Researcher: The target is a bacterial HPt domain-containing protein: MSDTPLLSVEETLERMSGDRDLLSSLFQLYMDDAPKKLRNLDEYADQGDFYQIERIAHSLKGASATVGATRLCQLAAELEKAAKAGSQEQMALLRSELGLTCDQTLESMREFCAGS

The starting binder is a nanobody: QVQLVESGGGSVQAGGSLRLSCAASGSTDSIKHMGWFRQAPGKEREGVAALLTALGFPYYANSVKGRFTVSLDNAKNTVYLQMNSLKPEDTALYYCAASETDKLIRLRLSKFAYWGQGTQVTVSA

Predicted starting complex, target first:
């Protein structure tokens, strides 16, 4: 695993002026959105649609940056580059790592949202 | 550089609807906020609605909540303002605005760096 944190909560809260309710709301949106993007990503990979893989990777990168999901942001950026290059083997490896990292990230977000 | 072009303004009777569009072009990957401001004659420019572009999280002025909906089509880099149940008080020049900051800014006018030329909305009694 990378040493990059799954979530950069302190830095993200600073960008949100300390508004924990806002961050919790963004986490809820992200927890609904990210799995949908990963499912669509798998569909596009099965179709060999590199353009759509690039577009979803770009979208996931932006959403991850907004909520401070730093590790997913990094992986999404690498996937975007691999899709632009048409590197199918690297795309397959990155998709696998994205899936695992997403599960871990969403669990951390649930813990944040459940905390008082 | 980001360029913003509004469209969809016009005249409508009270109770009517209009939909404004704002197409963004240029270095749009850096845009973190997009939204709408308005300025009525003799008044200060005020925030109407905006959103965080990555997740579409919206903010509304209290005066438009429930009547206006802001939305974004990321594929077209276009933000929309659906205005329903229009009132004469909504008459104003409506501006599209954008910001690159990753900080929370909601509807704070001074935090928006890019502006369109504006589109006129006129609501008659």
């Amino acid at each position: 695993m990378s040493d990059t944190p799954l979530l950069s909560v302190e830095e993200t809260l600073e960008r949100m002026s300390g508004d924990r309710d806002l961050l919790s709301s963004l986490f809820q949106l992200y927890m609904d959105d990210a799995p949908k993007k990963l499912r669509n990503l798998d569909e596009y990979a099965d179709q060999g649609d590199f353009y759509q893989i690039e577009r979803i990777a770009h979208s996931l990168k932006g959403a991850s940056a907004t909520v401070g999901a730093t590790r997913l942001c990094q992986l999404a950026a690498e996937l975007e580059k691999a899709a632009k290059a048409g590197s199918q083997e690297q795309m397959a490896l990155l998709r696998s790592e994205l899936g695992l990292t997403c599960d871990q990230t969403l669990e951390s977000m649930r813990e944040f949202c459940a905390g008082s | 550089q980001v360029q913003l072009v509004e469209s969809g303004g016009g005249s409508v009777q009270a109770g009517g609807s209009l939909r404004l569009s704002c197409a963004a072009s240029g270095s749009t990957d850096s845009i973190k906020h997009m939204g709408w401001f308005r300025q009525a004659p003799g008044k200060e420019r005020e925030g109407v609605a905006a959103l965080l572009t990555a997740l579409g999280f919206p903010y509304y002025a209290n005066s438009v909540k429930g009547r206006f909906t802001v939305s974004l089509d990321n594929a077209k880099n276009t933000v929309y303002l659906q205005m329903n149940s229009l009132k004469p008080e909504d008459t104003a020049l409506y501006y599209c605005a954008a910001s690159e900051t990753d900080k929370l800014i909601r509807l704070r006018l001074s935090k928006f760096a890019y502006w369109g030329q504006g589109t006129q909305v006129t609501v008659s009694a």

Numbering runs sequentially along each chain. How does the binder sit?

Modeller: Every structure and binding effect here is computed rather than measured. The binder's CDR2 lies against the target's helices: Leu52 meets Leu26, Leu55 meets Leu26, Asp33 and Ala63, and Phe57 covers Leu22, Ser25, Leu26 and Leu29. In CDR3, Asp102 and Leu104 make backbone hydrogen bonds with the target's Arg15, Leu104 also rests on its Met16 and Leu22, and Arg106 forms a salt bridge with its Asp19. In CDR1, Asp29 hydrogen-bonds to the target's His58.

Researcher: Each trial edits the best design so far. Are alanine in place of Leu52, phenylalanine in place of Leu55 and glutamate in place of Asp102 likely to harm binding?

Modeller: Yes, the predicted harm is large, and no reliable pose emerges. Shrinking one leucine and enlarging the other may spoil the fit around the target's Leu26.

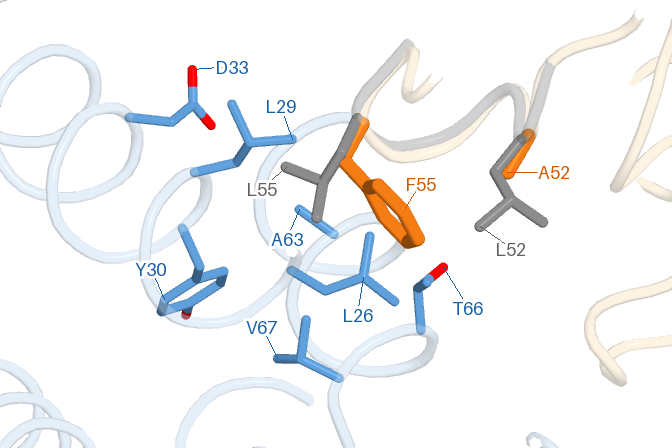
Phe55 and Ala52 on the earlier pose near the target's Leu26 and Ala63, with old side chains gray, new ones orange and target residues blue. The close-ups each come from a single predicted structure, whose polar contacts are dashed; the description keeps to bonds found in a majority of the models.

Researcher: Do histidine in place of Asp102 and isoleucine in place of Leu104 weaken or strengthen the association?

Modeller: They are predicted to weaken it greatly, leaving the binder's position uncertain. Both original residues held the target's Arg15, so the new shapes may unsettle that stretch of CDR3.

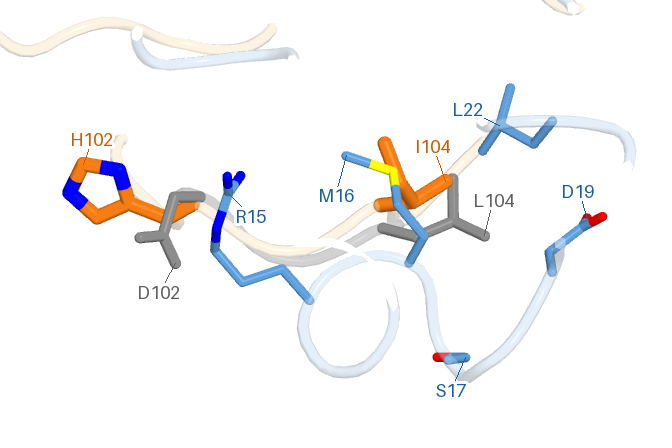
Ile104 and His102 on the earlier pose, beside the target's Arg15 and Met16.

Researcher: Would valine in place of Leu52, isoleucine in place of Phe57 and glutamine in place of Lys103 leave binding unaffected?

Modeller: No, predicted binding drops sharply, with no dependable pose. Lys103 only grazed the target's Arg15, but the other two covered its Leu26, and smaller side chains may leave that greasy surface underfilled.

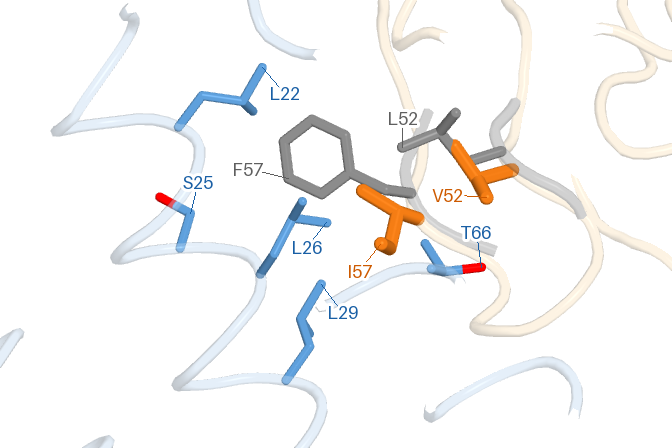
Ile57 and Val52 with the target's Leu22, Leu26 and Leu29.

Researcher: What is the impact of glutamine in place of Leu52, isoleucine in place of Leu55 and leucine in place of Phe57?

Modeller: Predicted binding strength falls steeply, and the model cannot place the binder confidently. Adding a polar group and removing a ring plausibly weakens CDR2's hydrophobic contact.

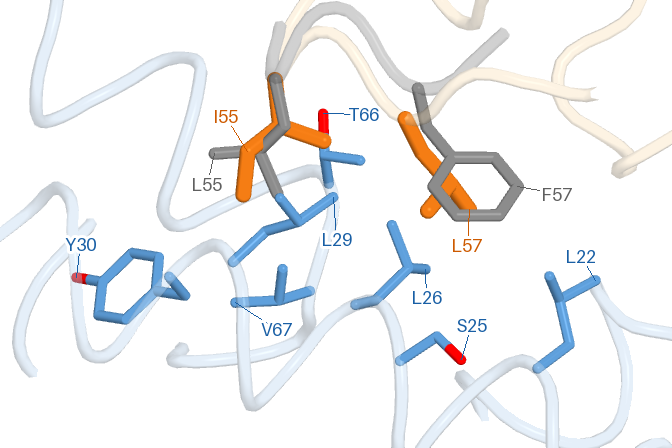
Ile55 and Leu57 with the target's Leu22, Leu26 and Leu29.

Researcher: With leucine in place of Tyr59 and glycine in place of Leu104, does it bind less well?

Modeller: Yes, far less well by prediction, with no settled pose. Tyr59 only brushed the target's Leu22, whereas Leu104 lay against both Met16 and Leu22. Glycine offers them no side chain and may loosen the loop.

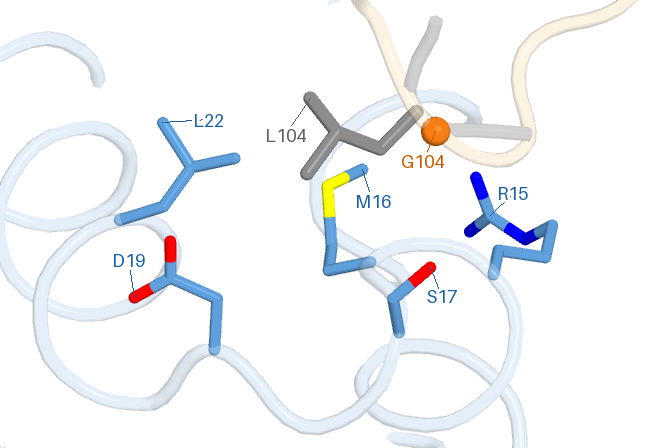
Gly104 on the earlier pose, near the target's Met16 and Leu22.

Researcher: Weaker or stronger: threonine in place of Asp29, aspartate in place of Lys103 and tyrosine in place of Arg106?

Modeller: Much weaker in the prediction, without a trustworthy pose. Tyrosine cannot form the salt bridge to the target's Asp19, and threonine may miss its His58. The starting design remains the best design so far.

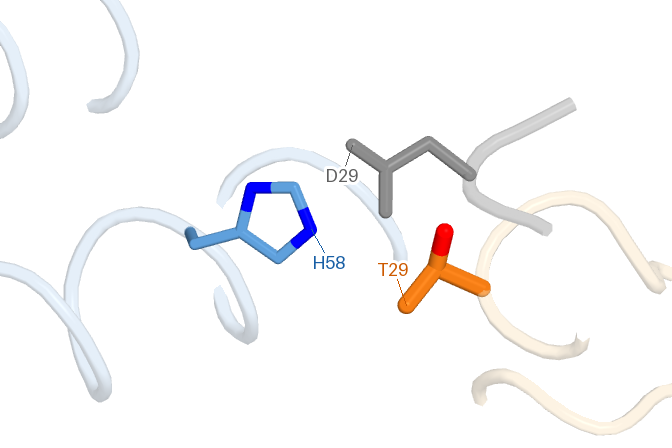
Thr29 with the target's His58.

Researcher: Are tryptophan in place of Leu52 and asparagine in place of Asp102 likely to be harmful?

Modeller: No, they are predicted to be beneficial, and both carry forward. Leu52 touched the target's Leu26, while Trp52 reaches its Met16 and Thr66, suggesting room for a broad ring. Asn102 keeps the backbone bond to the target's Arg15, and the binder's Lys103 now leans on that arginine. Neither edit can take sole credit.

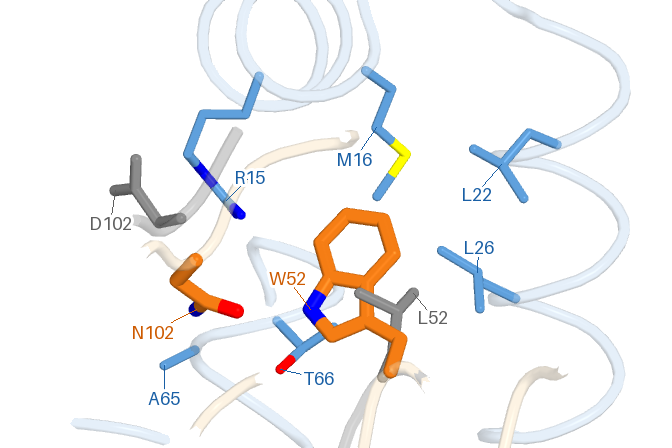
Trp52 and Asn102 among the target's Arg15, Met16 and Thr66.

Researcher: Do leucine in place of Asp29 and glycine in place of Ala54 weaken or strengthen the association?

Modeller: They weaken it greatly in the model. Leu29 still touches the target's His58, and Gly54, like the alanine, only skims its Gly62, Ala63 and Thr66. The contacts don't explain the loss.

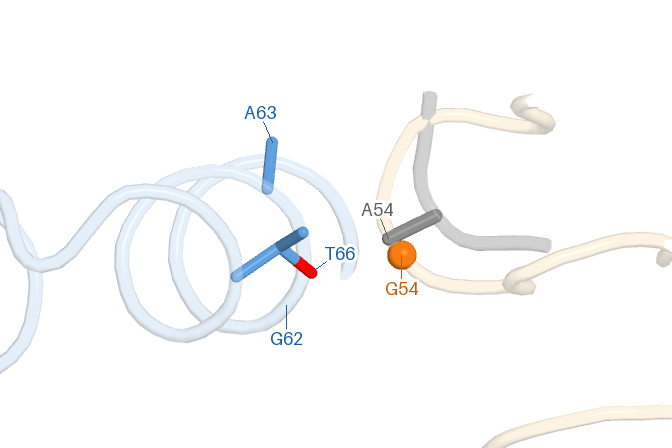
Gly54 near the target's Gly62, Ala63 and Thr66.

Researcher: Would leucine in place of Phe57, glutamate in place of Lys103 and methionine in place of Leu104 leave binding unaffected?

Modeller: No, a large drop is predicted. Leu57 trades the target's Leu22 for its Leu29, and Glu103 hardly reaches its Arg15, despite their opposite charges. Met104 keeps Leu22 but loses Met16 and the backbone bond to Arg15, so CDR3's grip probably suffers.

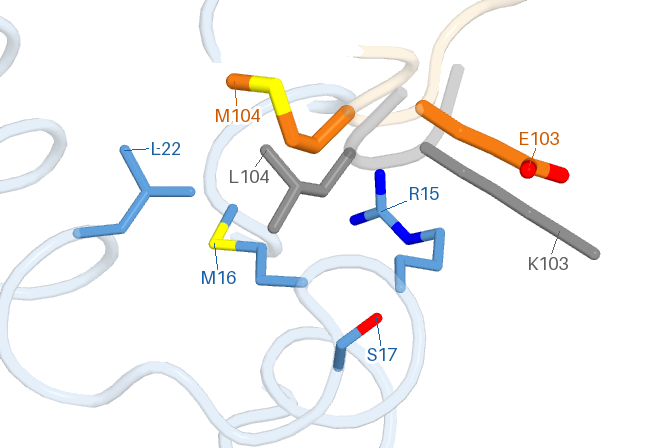
Met104 and Glu103 beside the target's Arg15, Met16 and Leu22.

Researcher: What is the impact of asparagine in place of Asp29, serine in place of Trp52 and tyrosine in place of Ala54?

Modeller: Computed binding strength decreases sharply, and the pose becomes uncertain. Serine gives up the ring that met the target's Met16 and Thr66, while tyrosine may crowd the helix around its Gly62.

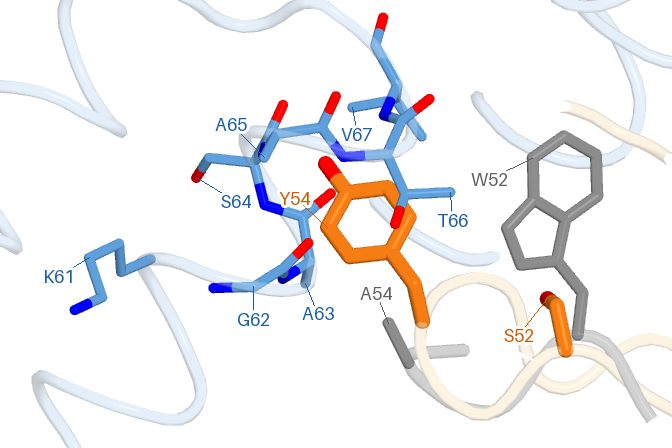
Tyr54 and Ser52 on the earlier pose, near the target's Gly62, Ala63 and Thr66.

Researcher: With glycine in place of both Ala54 and Leu55, and lysine in place of Arg106, does it bind less well?

Modeller: Yes, the prediction is far worse, with no reliable placement. Leu55 lay against the target's Leu26, Leu29, Tyr30, Asp33 and Ala63, so removing it probably leaves a gap. Lysine keeps the charge that paired with the target's Asp19, but with different geometry.

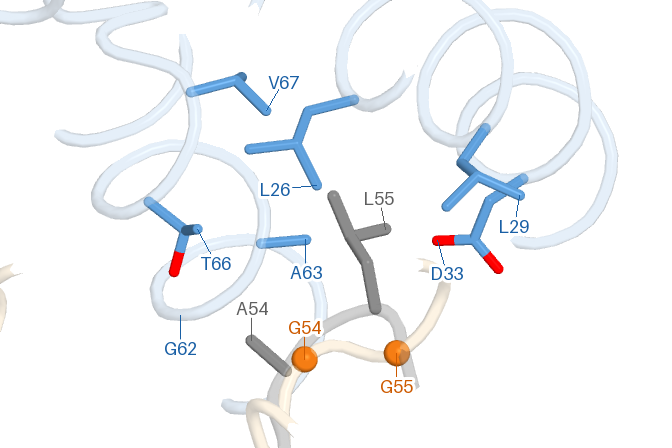
Gly55 and Gly54 on the earlier pose, near the target's Leu29, Asp33 and Ala63.

Researcher: Weaker or stronger: tyrosine in place of Lys32, aspartate in place of Thr101 and glutamine in place of Leu104?

Modeller: Much stronger by prediction, and all three carry forward. Tyr32 rests on the target's Ala65, where lysine had no steady contact. Gln104 preserves leucine's contacts and adds a hydrogen bond to the target's Asp19, so a polar tip seems to suit this edge of the patch. Position 101 makes no lasting contact either way. Elsewhere, the binder's Ala54 and Phe57 gain contact with the target's Ala63 and Ser25 respectively, and Asn102 adds a bond to its Arg15.

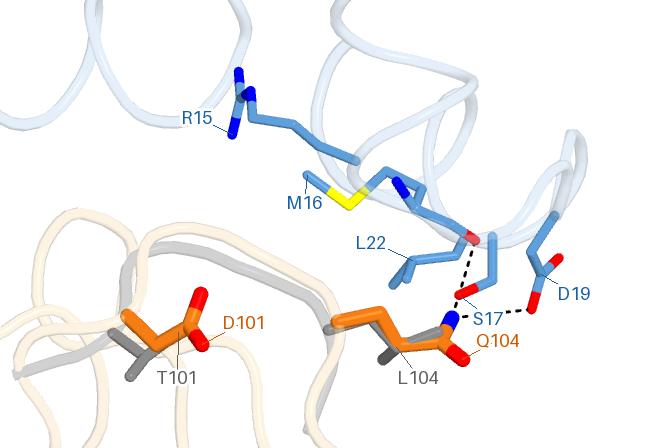
Gln104 and Asp101 with the target's Arg15, Met16, Asp19 and Leu22.

Researcher: Are proline in place of Tyr32, phenylalanine in place of Leu55 and histidine in place of Asn102 likely to be harmful?

Modeller: Yes, the predicted harm is large. Pro32 lets go of the target's Ala65, His102 loses asparagine's hydrogen bonds to its Arg15 and Ala65, and the binder's Trp52 loses a contact with its Leu26. Phe55 adds the target's Val67 to leucine's contacts, but any benefit appears outweighed.

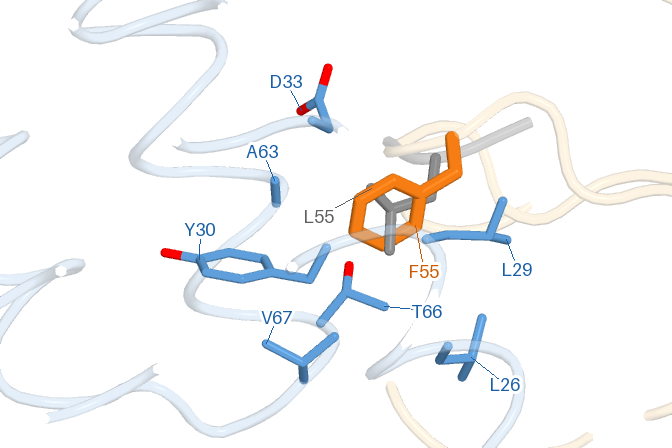
Phe55 among the target's Leu29, Tyr30, Asp33, Ala63 and Val67.

Researcher: Do tryptophan in place of Tyr32, tyrosine in place of Phe57 and arginine in place of Lys103 weaken or strengthen the association?

Modeller: They are predicted to strengthen it, giving a new best design so far. Trp32 extends from the target's Ala65 to Thr66, while Tyr57 and Arg103 keep their predecessors' contacts. The wider ring may help, but the edits aren't separated. Meanwhile Trp52 leaves the target's Leu26, Ala54 leaves its Ala63, and Asn102 keeps only the backbone bond to its Arg15.

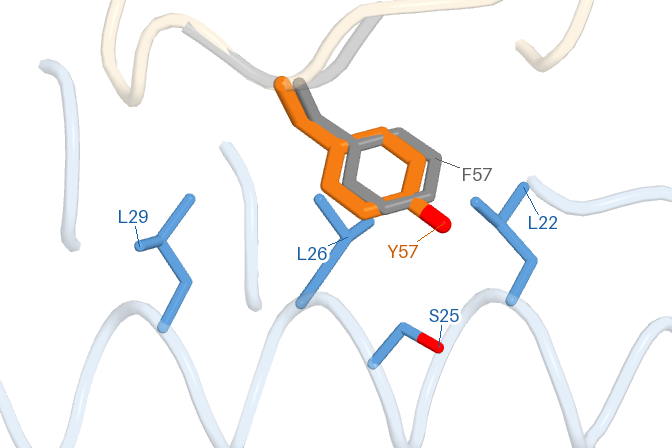
Tyr57 against the target's Leu22, Ser25, Leu26 and Leu29.

Researcher: Would aspartate in place of Asn102, lysine in place of Arg103 and isoleucine in place of Gln104 leave binding unaffected?

Modeller: No, predicted binding falls steeply. All three still engage the target's Arg15, but isoleucine cannot make the hydrogen bond that Gln104 now forms with the backbone of its Met16. That may account for part of the drop.

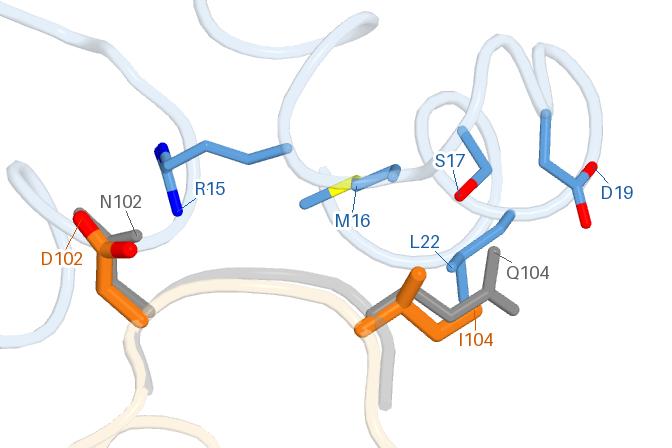
Ile104 and Asp102 beside the target's Arg15 and Met16.

Researcher: What is the impact of glutamine in place of Asp29 and glutamate in place of Arg103?

Modeller: Modelled binding strength decreases greatly. Gln29 loses the hydrogen bond to the target's His58, a possible cause, while Glu103 still lies against its Arg15. The binder's rings also shift: Trp32 swaps the target's Thr66 for Gly62, Trp52 regains its Leu26, and Tyr57 leaves its Ser25.

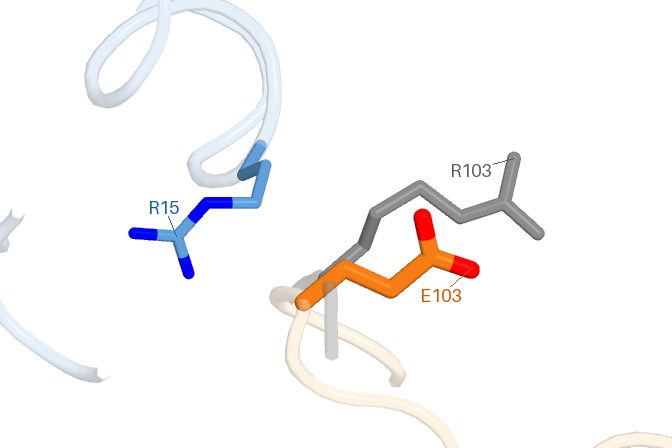
Glu103 beside the target's Arg15.

Researcher: With lysine in place of Leu55, valine in place of Tyr57 and tyrosine in place of Asn102, does it bind less well?

Modeller: Yes, far less well in the model, with no convincing pose. Lysine brings charge to a largely hydrophobic site, despite the target's nearby Asp33. Valine probably cannot span the helix as the ring did, and Tyr102 may crowd the target's Arg15.

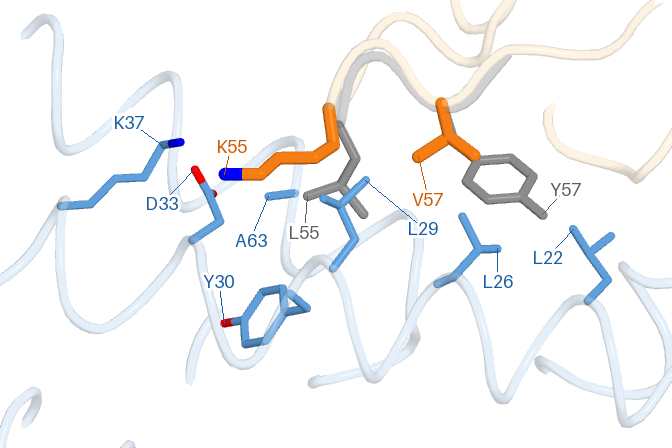
Lys55 and Val57 on the earlier pose, near the target's Leu26, Leu29 and Asp33.

Researcher: Which design is best overall, and what does this target want?

Modeller: The one carrying Trp32, Trp52, Tyr57, Asp101, Asn102, Arg103 and Gln104, predicted to bind far better than the start, with a confident interface: QVQLVESGGGSVQAGGSLRLSCAASGSTDSIWHMGWFRQAPGKEREGVAALWTALGYPYYANSVKGRFTVSLDNAKNTVYLQMNSLKPEDTALYYCAASEDNRQIRLRLSKFAYWGQGTQVTVSA

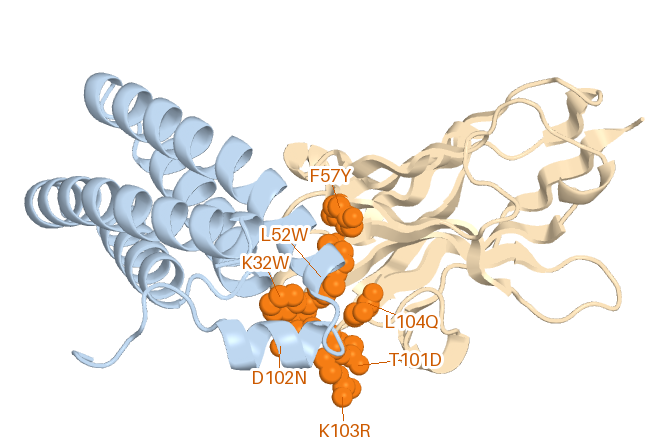
The final complex, with the target pale blue, the binder pale orange and side chains that differ from the start as orange spheres.

Modeller: The predictions favor aromatic rings against the target's helices: Trp32 on Ala65 and Thr66, Trp52 on Met16 and Thr66, and Tyr57 across Leu22, Ser25, Leu26 and Leu29. Alongside them, they favor a small Ala54 against the target's Gly62, and Leu55 against its Leu29, Tyr30, Asp33 and Ala63.

Polar contacts flank this core. The binder's Asp29 bonds to the target's His58, while Asn102, Arg103 and Gln104 hold its Arg15, with glutamine's amide also reaching the Met16 backbone.

Edits always came in groups, so single-position preferences are inferences. Still, the predictions argue against shrinking binder positions 52 or 57, replacing Asp29 or Leu55, glycine at 54, rings at 102, acids at 103, and giving up glutamine's hydrogen bonding at 104.